# Mutating an antibody Fv against a MarR-family regulator

The target is a DNA-binding transcriptional regulator of the MarR family from Corynebacterium, possibly just one domain of the protein. The site spans helices, neighboring strands and the loops around them.

Target sequence: MLLKRVRGARITRQLDLTFNESLVLSTIRDNPGITSGDIAEHLQSDKSTISRQLATLHTRGYVDKRKRDGNHRINDLALTSAGARALEQADDTWIRLTEAQLEGWTQREKDDFLALLRKFNAPR

Starting Fv: VH: QVQLVQSGSELKKPGASVKVSCKASGYTFTDSQMNWVRQAPGQGLEWMGWIITFTGEPTYAQGFTGRFVFSLDTSVSTAYLQISSLKAEDTAVYYCARYVWIGWGDYGDGDLSVVWGQGTTVTVSS VL: DIQMTQSPSTLSASVGDRVTITCRASQSIDNTLAWYQQKPGKAPKLLIYKASSLESGVPSRFSGSGSGTEFTLTISSLQPDDFATYYCQQLNTAPWTFGQGTKLEIK

In silico complex, binder last:
């Protein structure tokens, strides 16, 4: 329920990014040279959804093709400077919203939650 | 119907300023960047840069980083080009243009749609 | 910045002729090239995107080809409506530079 409510919603009305759009941008930032097909696999999303999201982000000015210099892959993706700033603002806002959700939690509860998240995310 | 309607022609003296408007309709204004293109008399098209319509962050091509300022009023779906300290060589037609991609191919391009404003002639003469 | 060089600068031709306009990029732009037609006093009109994809409503006598650094626009049988100036534009990496234009004139 919580993950569904967050995935499709805009982070705030001050930002032009949904949670899923932020995931796409962060995936590009963290994986230099990634392709649209690799993003779809990485995010466990279908290719048509990623294609539409990339077109939207490109049309907004947040994503572009990486400049070629030598042996770069011909389908590389990169954030524009505007895209990098938009993602930074979304990350900061997400942190603040998460802190607000945790307001009133004891330190023990926060520590337990983190430990359970680490266990859930551990590699198999 | 997507439209970009620009303000009317301007006759200015050197040293004055001009502000060209580009009013968008038929789509959500903040869904795409807005581009500006210059064409001097008898010359080719010259990409001046773009502005991110959600944030107002401009990007200027080399040669346009000084006297040229892009701005927005999102409440009226309008982009602006302001040129200060006008010179005779600023005489040109100025276009706004909206580029939209539909889909993203493995090689970094999808189907493209481009809508142009009708152009605004700025004439600078003494 | 990616430089775009068109040739020829001016082309004289007759109705019914086949014409070819060339656009060369200073570095590879894959297929991220658009072609525009512009008539005097009018805004440019998109003809071709992705180097070879025909925009809706553009007559089939227009075609585009090429990838990498060399691109061509071909008009297979000129019509009176085709006398105009033609521009290429690379859309690979900002700044999105134009070629200098090719003026197609009636002979």
């Amino acid at each position: 329920m919580l993950l569904k409510r967050v995935r499709g919603a805009r982070i705030t009305r001050q930002l032009d990014l949904t949670f899923n759009e932020s995931l796409v941008l962060s995936t590009i930032r963290d994986n230099p040279g990634i392709t649209s097909g690799d993003i779809a696999e990485h995010l466990q999303s279908d290719k048509s959804t990623i294609s539409r999201q990339l077109a939207t982000l490109h049309t907004r000015g947040y994503v572009d093709k990486r400049k070629r210099d030598g042996n770069h892959r011909i389908n590389d993706l990169a954030l524009t400077s505007a895209g990098a700033r938009a993602l930074e603002q979304a990350d900061d806002t997400w942190i603040r919203l998460t802190e607000a959700q945790l307001e009133g939690w004891t330190q023990r509860e926060k520590d337990d939650f983190l430990a359970l998240l680490r266990k859930f995310n551990a590699p198999r | 119907q997507v439209q970009l309607v620009q303000s009317g022609s301007e006759l200015k003296k050197p040293g004055a300023s001009v502000k060209v408007s580009c009013k968008a309709s038929g789509y959500t204004f903040t869904d795409s960047q807005m581009n500006w293109v210059r064409q001097a008399p008898g010359q080719g098209l010259e990409w001046m840069g773009w502005i991110i319509t959600f944030t107002g962050e401009p990007t200027y091509a080399q040669g346009f980083t000084g006297r040229f300022v892009f701005s927005l009023d999102t409440s009226v779906s309008t982009a602006y080009l302001q040129i200060s300290s006008l010179k005779a060589e600023d005489t040109a037609v100025y276009y706004c243009a909206r580029y939209v991609w539909i889909g993203w191919g493995d090689y970094g391009d999808g189907d493209l749609s481009v809508v142009w404003g009708q152009g605004t002639t700025v004439t600078v003469s003494s | 910045d990616i430089q775009m060089t068109q040739s020829p600068s001016t082309l004289s031709a007759s109705v019914g002729d086949r014409v070819t306009i060339t656009c060369r990029a200073s570095q590879s732009i894959d297929n991220t090239l658009a072609w525009y037609q512009q008539k005097p006093g009018k805004a440019p009109k998109l003809l071709i995107y992705k180097a070879s994809s025909l925009e809706s409503g553009v007559p089939s006598r227009f075609s585009g080809s090429g990838s990498g650094t060399e691109f061509t626009l071909t008009i297979s049988s000129l019509q009176p409506d085709d006398f105009a100036t033609y521009y290429c534009q690379q859309l690979n990496t900002a700044p999105w530079t134009f070629g200098q234009g090719t003026k197609l004139e009636i002979k």

Numbering runs sequentially along each chain. In the starting model, heavy-chain CDR-H3 lies along the target helix bearing S51, A55, H58 and T59, while CDR-H2 covers target G61, Y62 and A82 and reaches D16 and R85. The light chain meets target K65, K67 and R68.

All structures and changes in binding are computed, and none has been checked by experiment. Each mutant is compared with the parent sequence, meaning the best design up to that point.

## 1. Heavy-chain G108S

G108S is favored by the calculation. The CDR-H3 glycine only grazes target K65, and the serine has no lasting contact of its own. Nearby, heavy-chain W104 gives up packing against target S51 but gains packing against A55 and V63 and a hydrogen bond to H58. Serine allows fewer backbone conformations than glycine, so it may help by settling the loop. G108S enters the parent sequence.

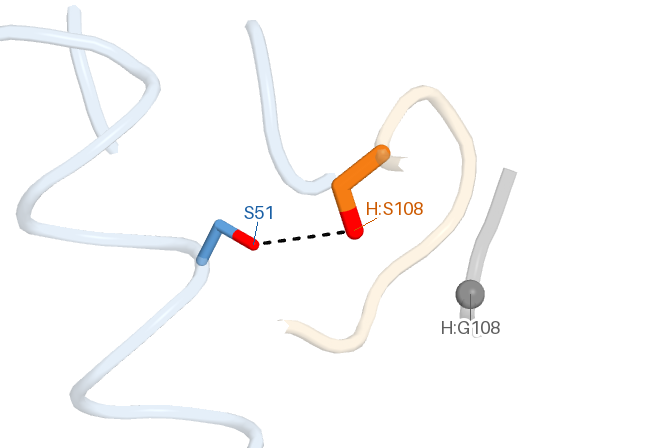
Heavy-chain G108S near target S51, with the old side chain in gray, the new one in orange and the target in blue. Throughout, dashed lines are the polar contacts of just the one model drawn; the discussion ignores those that don't recur across predictions.

## 2. Heavy-chain F54R

F54R ranks about level with the parent sequence. In CDR-H2, the phenylalanine rests against target D16. Arginine forms a salt bridge with D16, hydrogen-bonds to its backbone and packs against target R60 and Y62.

This also brings a positive charge close to R60, which loses its salt bridge with heavy-chain D31, and light-chain A94 loses its backbone hydrogen bond to target D64. Gains and losses plausibly cancel, and F54 stays.

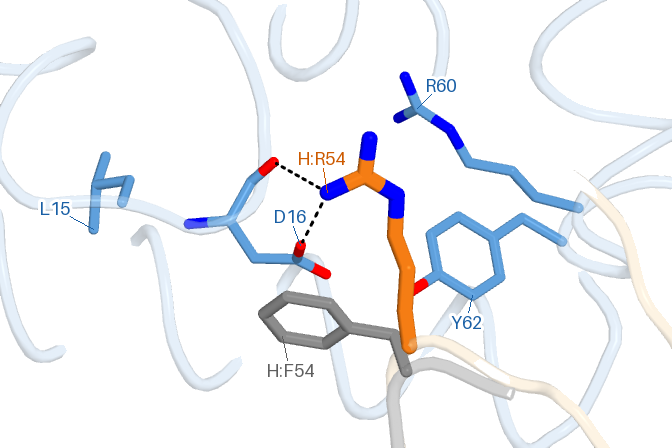
Heavy-chain F54R with target L15, D16, R60 and Y62.

## 3. Light-chain A94H

The calculation is essentially indifferent to A94H. The CDR-L3 alanine hydrogen-bonds to target D64 through the backbone. Histidine also bonds to D64, and heavy-chain W50 picks up packing against target G61. Trading one hydrogen bond for another seems to add little, and the parent sequence is unchanged.

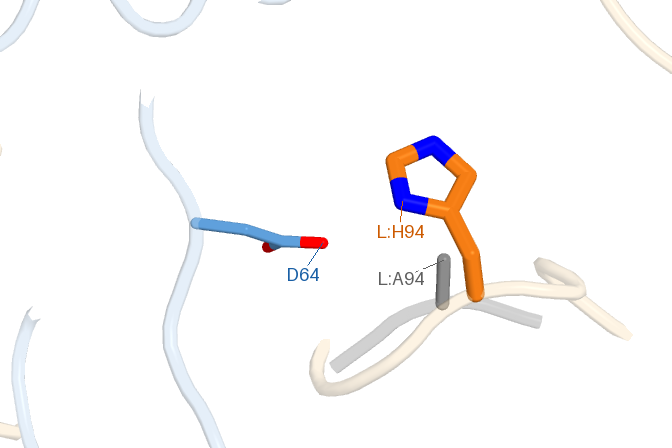
Light-chain A94H beside target D64.

## 4. Heavy-chain W104K

W104K ranks worse. This CDR-H3 tryptophan packs against target L54, A55, H58, V63, D64, K65 and L77, and hydrogen-bonds to H58 and, through the backbone, to S51. Lysine keeps only a backbone bond to S51, and heavy-chain D106 lets go of target T35 and S36.

Heavy-chain W101 and G105 gain contacts with target T59 and S51, respectively, without making up the difference. A narrow, charged side chain is probably a poor substitute for a broad ring on this largely nonpolar patch. W104 is retained.

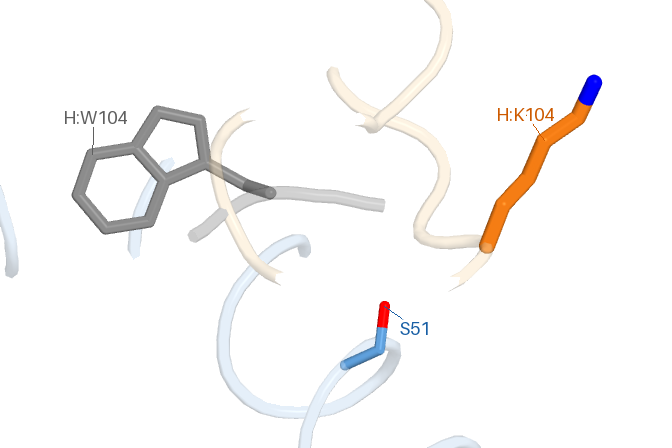
Heavy-chain W104K near target S51.

## 5. Heavy-chain V100L

The calculation strongly disfavors V100L, and it is dropped. The CDR-H3 valine packs against target T59, whereas the leucine mutant cannot be placed reliably on the target. Leucine is longer and branches farther from the backbone, so it may not fit the space, though there is no dependable structure to check this against.

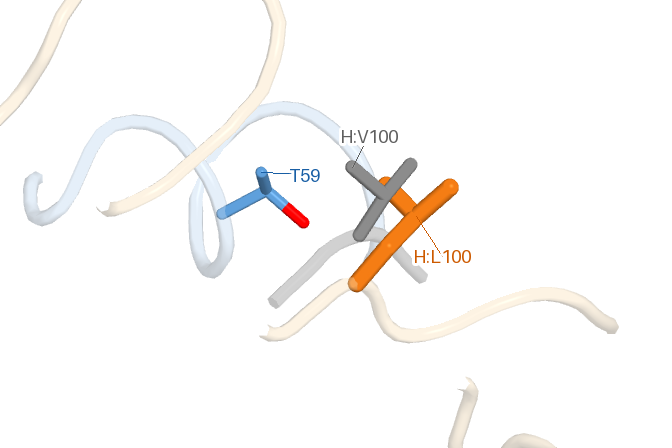
Heavy-chain V100L with target T59.

## 6. Heavy-chain Y107F

Y107F leaves the ranking about where it was. In the parent sequence, this CDR-H3 tyrosine only brushes target S36 and G37. Without the hydroxyl, the ring packs against both and against target K47 and S51, while heavy-chain D106 gains packing against S36. The extra contacts bring no predicted benefit, and the mutation is not adopted.

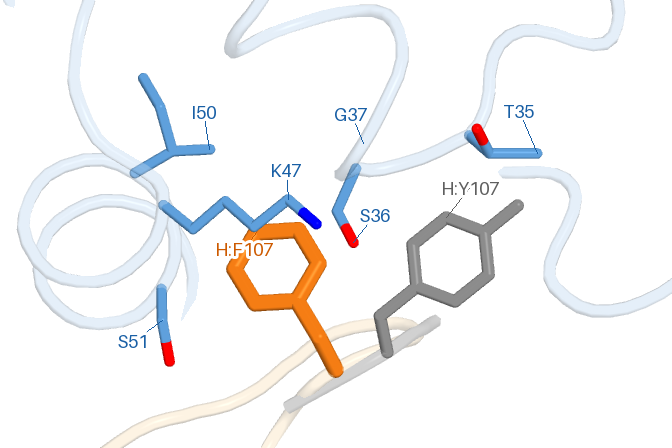
Heavy-chain Y107F with target T35, S36, G37, K47, I50 and S51.

## 7. Heavy-chain E57G

E57G ranks far worse. The CDR-H2 glutamate forms a salt bridge with target R85, hydrogen-bonds to S81 and packs against A82. With glycine, no convincing complex emerges. Removing the side chain eliminates all these interactions and may also loosen the loop, so the loss cannot be assigned to charge alone. E57 stays.

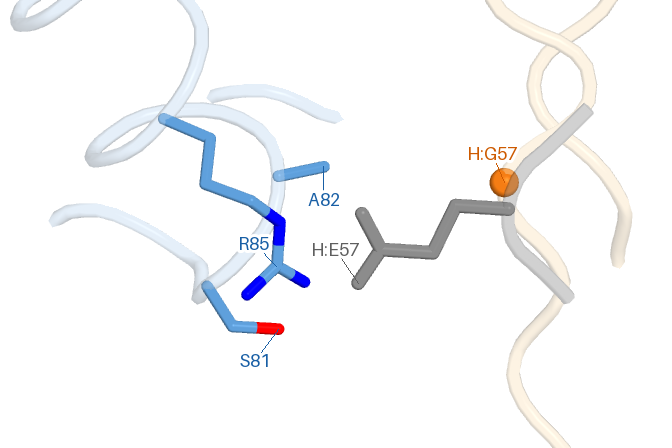
Heavy-chain E57G with target S81, A82 and R85.

## 8. Heavy-chain Y107A

Y107A ranks better. The tyrosine's light touch on target S36 and G37 disappears, and alanine makes no persistent contact in its place. Its neighbor, heavy-chain D106, gains a hydrogen bond to S36.

Taken with Y107F, this suggests that a ring here contributes little even when it packs, and that a small residue may let CDR-H3 sit more comfortably. The parent sequence now carries G108S and Y107A.

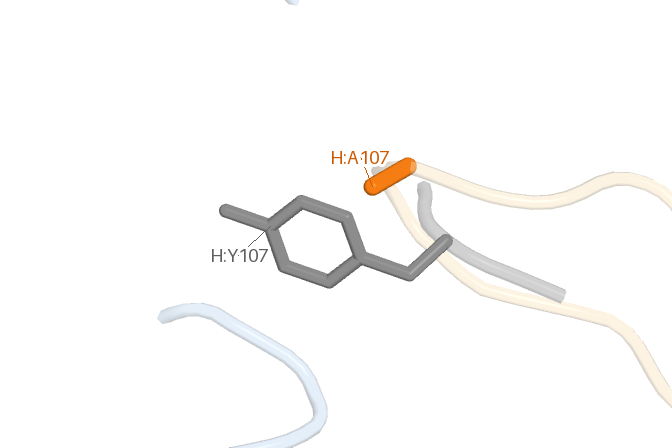
Heavy-chain Y107A, with no target residue near enough to be drawn.

## 9. Heavy-chain F54R

On the updated parent sequence, F54R is disfavored. Phenylalanine now packs against target L15 as well as D16. Arginine again bonds to D16 and packs against R60 and Y62, with its charge close to R60, but it lacks the L15 contact. Heavy-chain D106 also loses its contacts with target T35, L77 and the S36 backbone.

The same mutation was neutral earlier, perhaps because phenylalanine had less packing to lose then. F54 is kept.

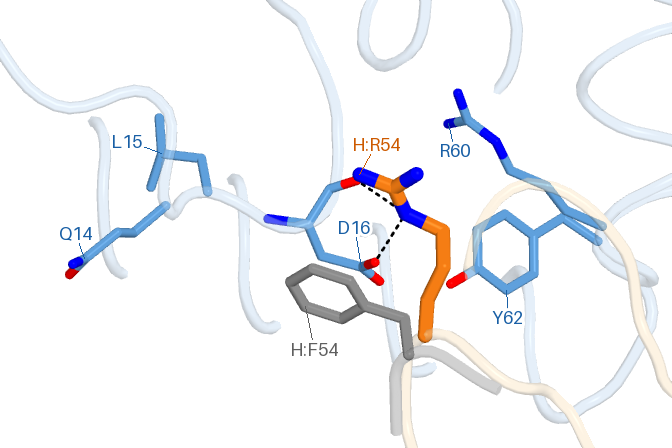
Heavy-chain F54R with target Q14, L15, D16, R60 and Y62.

## 10. Heavy-chain W104F

W104F ranks below the parent sequence and is set aside. Phenylalanine preserves the backbone bonds to target S51 and the packing against L54, A55, H58, K65 and L77. It no longer reaches V63 or D64 and cannot hydrogen-bond to H58, and heavy-chain D106 loses contact with L77. Aromatic character alone appears insufficient, with tryptophan's larger surface and ring NH both likely to matter.

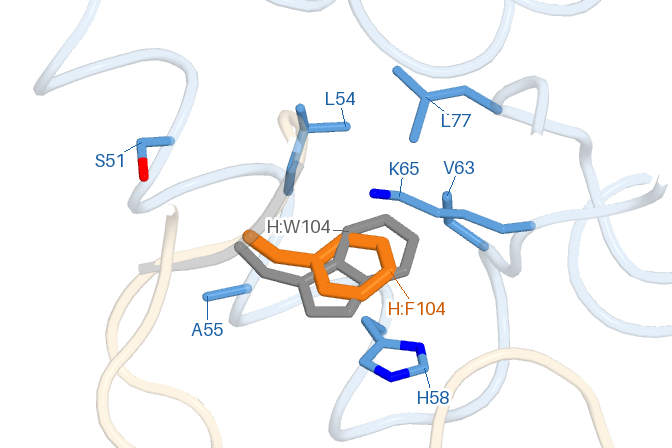
Heavy-chain W104F with target S51, L54, A55, H58, V63, K65 and L77.

## 11. Heavy-chain G105K

The calculation disfavors G105K. Glycine and lysine at this CDR-H3 position both make a backbone hydrogen bond to target K65, so the differences lie in the neighbors. Heavy-chain W101 and W104 both lose packing against target A55, and W104 trades a backbone-to-backbone bond with S51 for packing against it.

Heavy-chain D106 gains contacts with target S36 and I74, but the added side chain seems to unseat the tryptophans. G105 remains.

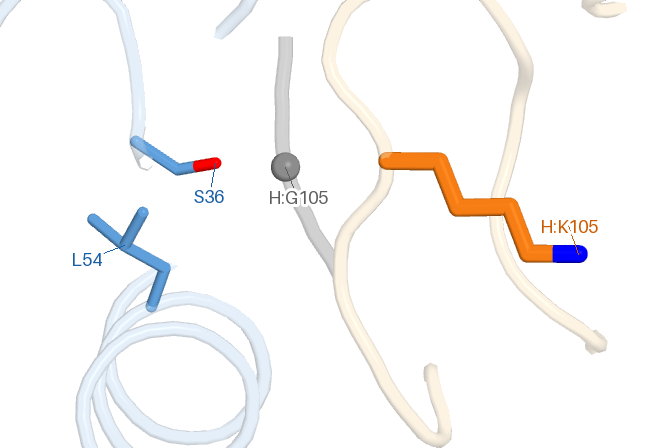
Heavy-chain G105K near target S36 and L54.

## 12. Heavy-chain F54Y

F54Y ranks worse and is not carried forward. Tyrosine keeps the packing against target D16 but loses L15, and its hydroxyl gains no hydrogen bond. Elsewhere, light-chain N92 loses a hydrogen bond to target N75. As with arginine on this parent sequence, the more polar replacement gives up the leucine contact, which may account for the decline.

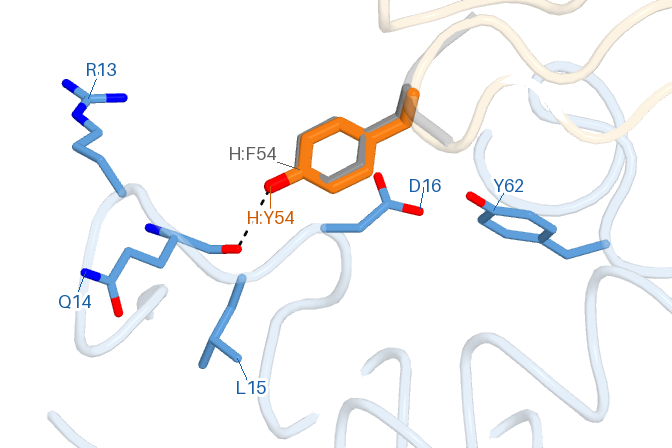
Heavy-chain F54Y with target R13, Q14, L15, D16 and Y62.

## 13. Heavy-chain W104R

W104R is strongly disfavored. Arginine holds none of tryptophan's contacts, and the Fv shifts on the target. Heavy-chain G105 loses its bond to target K65 and heavy-chain D106 leaves T35 and S36, while light-chain T32 comes to rest against K65.

Together with the lysine and phenylalanine mutants, this points to W104 as an anchor that positions the surrounding loop. It stays in the parent sequence.

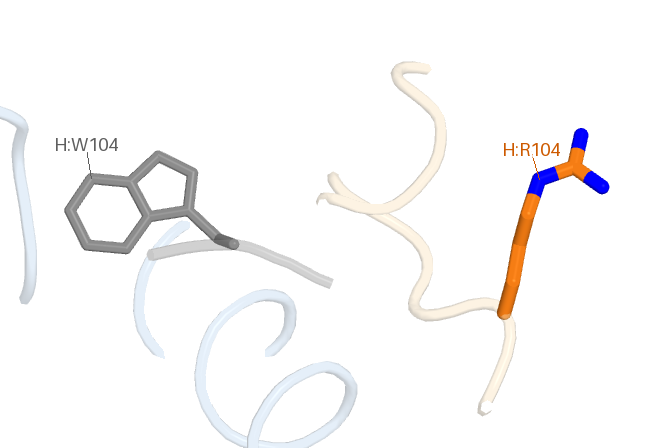
Heavy-chain W104R, with no target residue within drawing range.

## 14. Heavy-chain G105A

G105A ranks far worse and is discarded. The backbone bond to target K65 survives, but heavy-chain W104 loses its packing against target A55, its hydrogen bond to H58 and its backbone-to-backbone bond with S51. New heavy-chain contacts, from W104 to S51, D106 to S36 and S108 to K65, do not compensate.

Both alanine and lysine disturb W104, suggesting that the loop needs a backbone shape or close fit that only glycine allows. The contacts do not clearly explain why the smaller replacement fares worse.

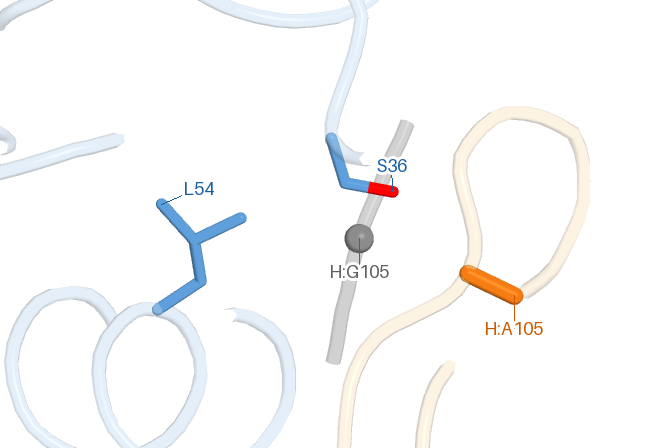
Heavy-chain G105A near target S36 and L54.

## 15. Heavy-chain W101F

The calculation places W101F far below the parent sequence. This CDR-H3 tryptophan packs against target A55 and H58. Phenylalanine keeps H58 and the backbone bond to T59, but packs against T59 instead of A55. Heavy-chain D106 loses target L77, and light-chain N92 loses its bond to target N75.

The larger ring may be needed to reach A55, although these modest changes only partly explain so large a drop. W101 is retained.

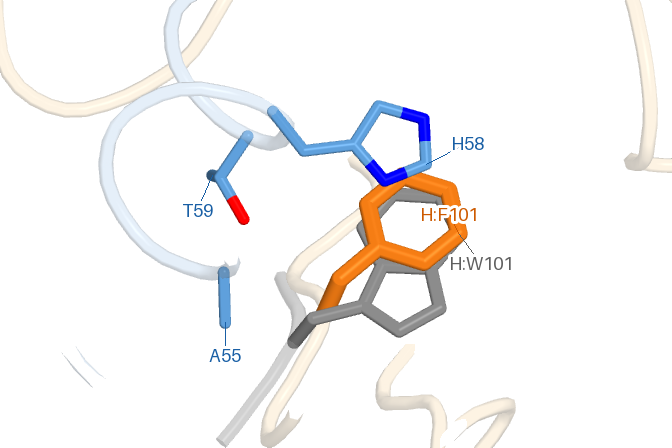
Heavy-chain W101F with target A55, H58 and T59.

## 16. Heavy-chain I52V

I52V is favored by the calculation and joins the parent sequence. The CDR-H2 isoleucine packs against target G61, Y62 and A82, and valine, one carbon shorter, keeps only G61 and Y62.

Elsewhere, heavy-chain D109 gains a hydrogen bond to target S51, light-chain D1 forms a salt bridge with target K67, and light-chain N92 packs against target K65. Heavy-chain D106 releases target T35 and S36, so those contacts appear dispensable. The smaller side chain may let the whole Fv settle differently.

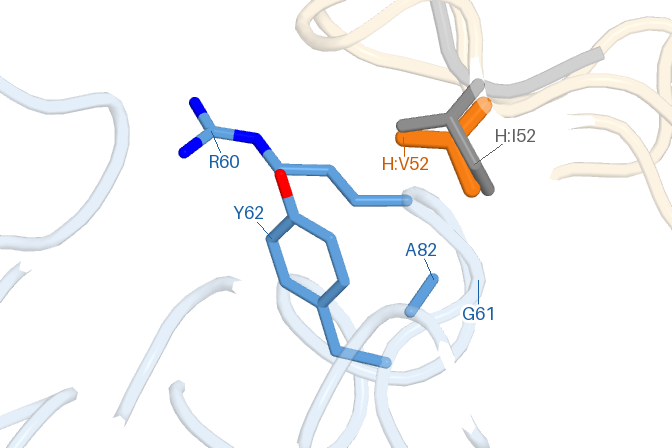
Heavy-chain I52V with target R60, G61, Y62 and A82.

## 17. What the predictions favor

The best design carries heavy-chain I52V, Y107A and G108S. It ranks far better than the starting Fv, and its interface is modelled with moderate confidence.

Final Fv: VH: QVQLVQSGSELKKPGASVKVSCKASGYTFTDSQMNWVRQAPGQGLEWMGWIVTFTGEPTYAQGFTGRFVFSLDTSVSTAYLQISSLKAEDTAVYYCARYVWIGWGDASDGDLSVVWGQGTTVTVSS VL: DIQMTQSPSTLSASVGDRVTITCRASQSIDNTLAWYQQKPGKAPKLLIYKASSLESGVPSRFSGSGSGTEFTLTISSLQPDDFATYYCQQLNTAPWTFGQGTKLEIK

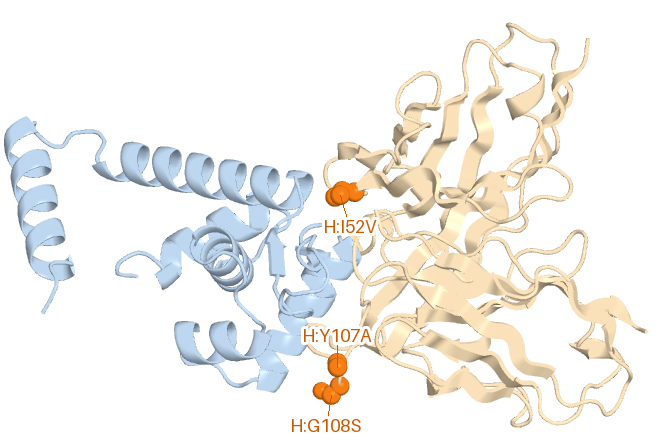
The whole final complex, with the target in pale blue, the Fv in pale orange and the side chains that differ from the start as orange spheres.

The predictions favor an interface built on two heavy-chain tryptophans. W104 spans target L54, A55, H58, V63 and L77 and hydrogen-bonds to H58, while W101 covers A55 and H58. Around them, the heavy chain does best with a compact valine at 100 against target T59, glycine at 105, and small residues, alanine and serine, at 107 and 108.

In heavy-chain CDR-H2, the calculation prefers valine at 52 over target G61 and Y62, phenylalanine at 54 against L15 and D16, and glutamate at 57 facing S81 and R85. Heavy-chain D31 and light-chain D1 also pair with basic target residues, R60 and K67, though neither was mutated.

The changes predicted to weaken binding, and so to avoid, are shrinking either tryptophan, putting a positive charge at heavy-chain 104, lengthening V100, giving G105 a side chain, stripping the one from E57, or making F54 more polar. Extra contacts alone are a poor guide on this target, since none of the favored mutations adds one at its own position.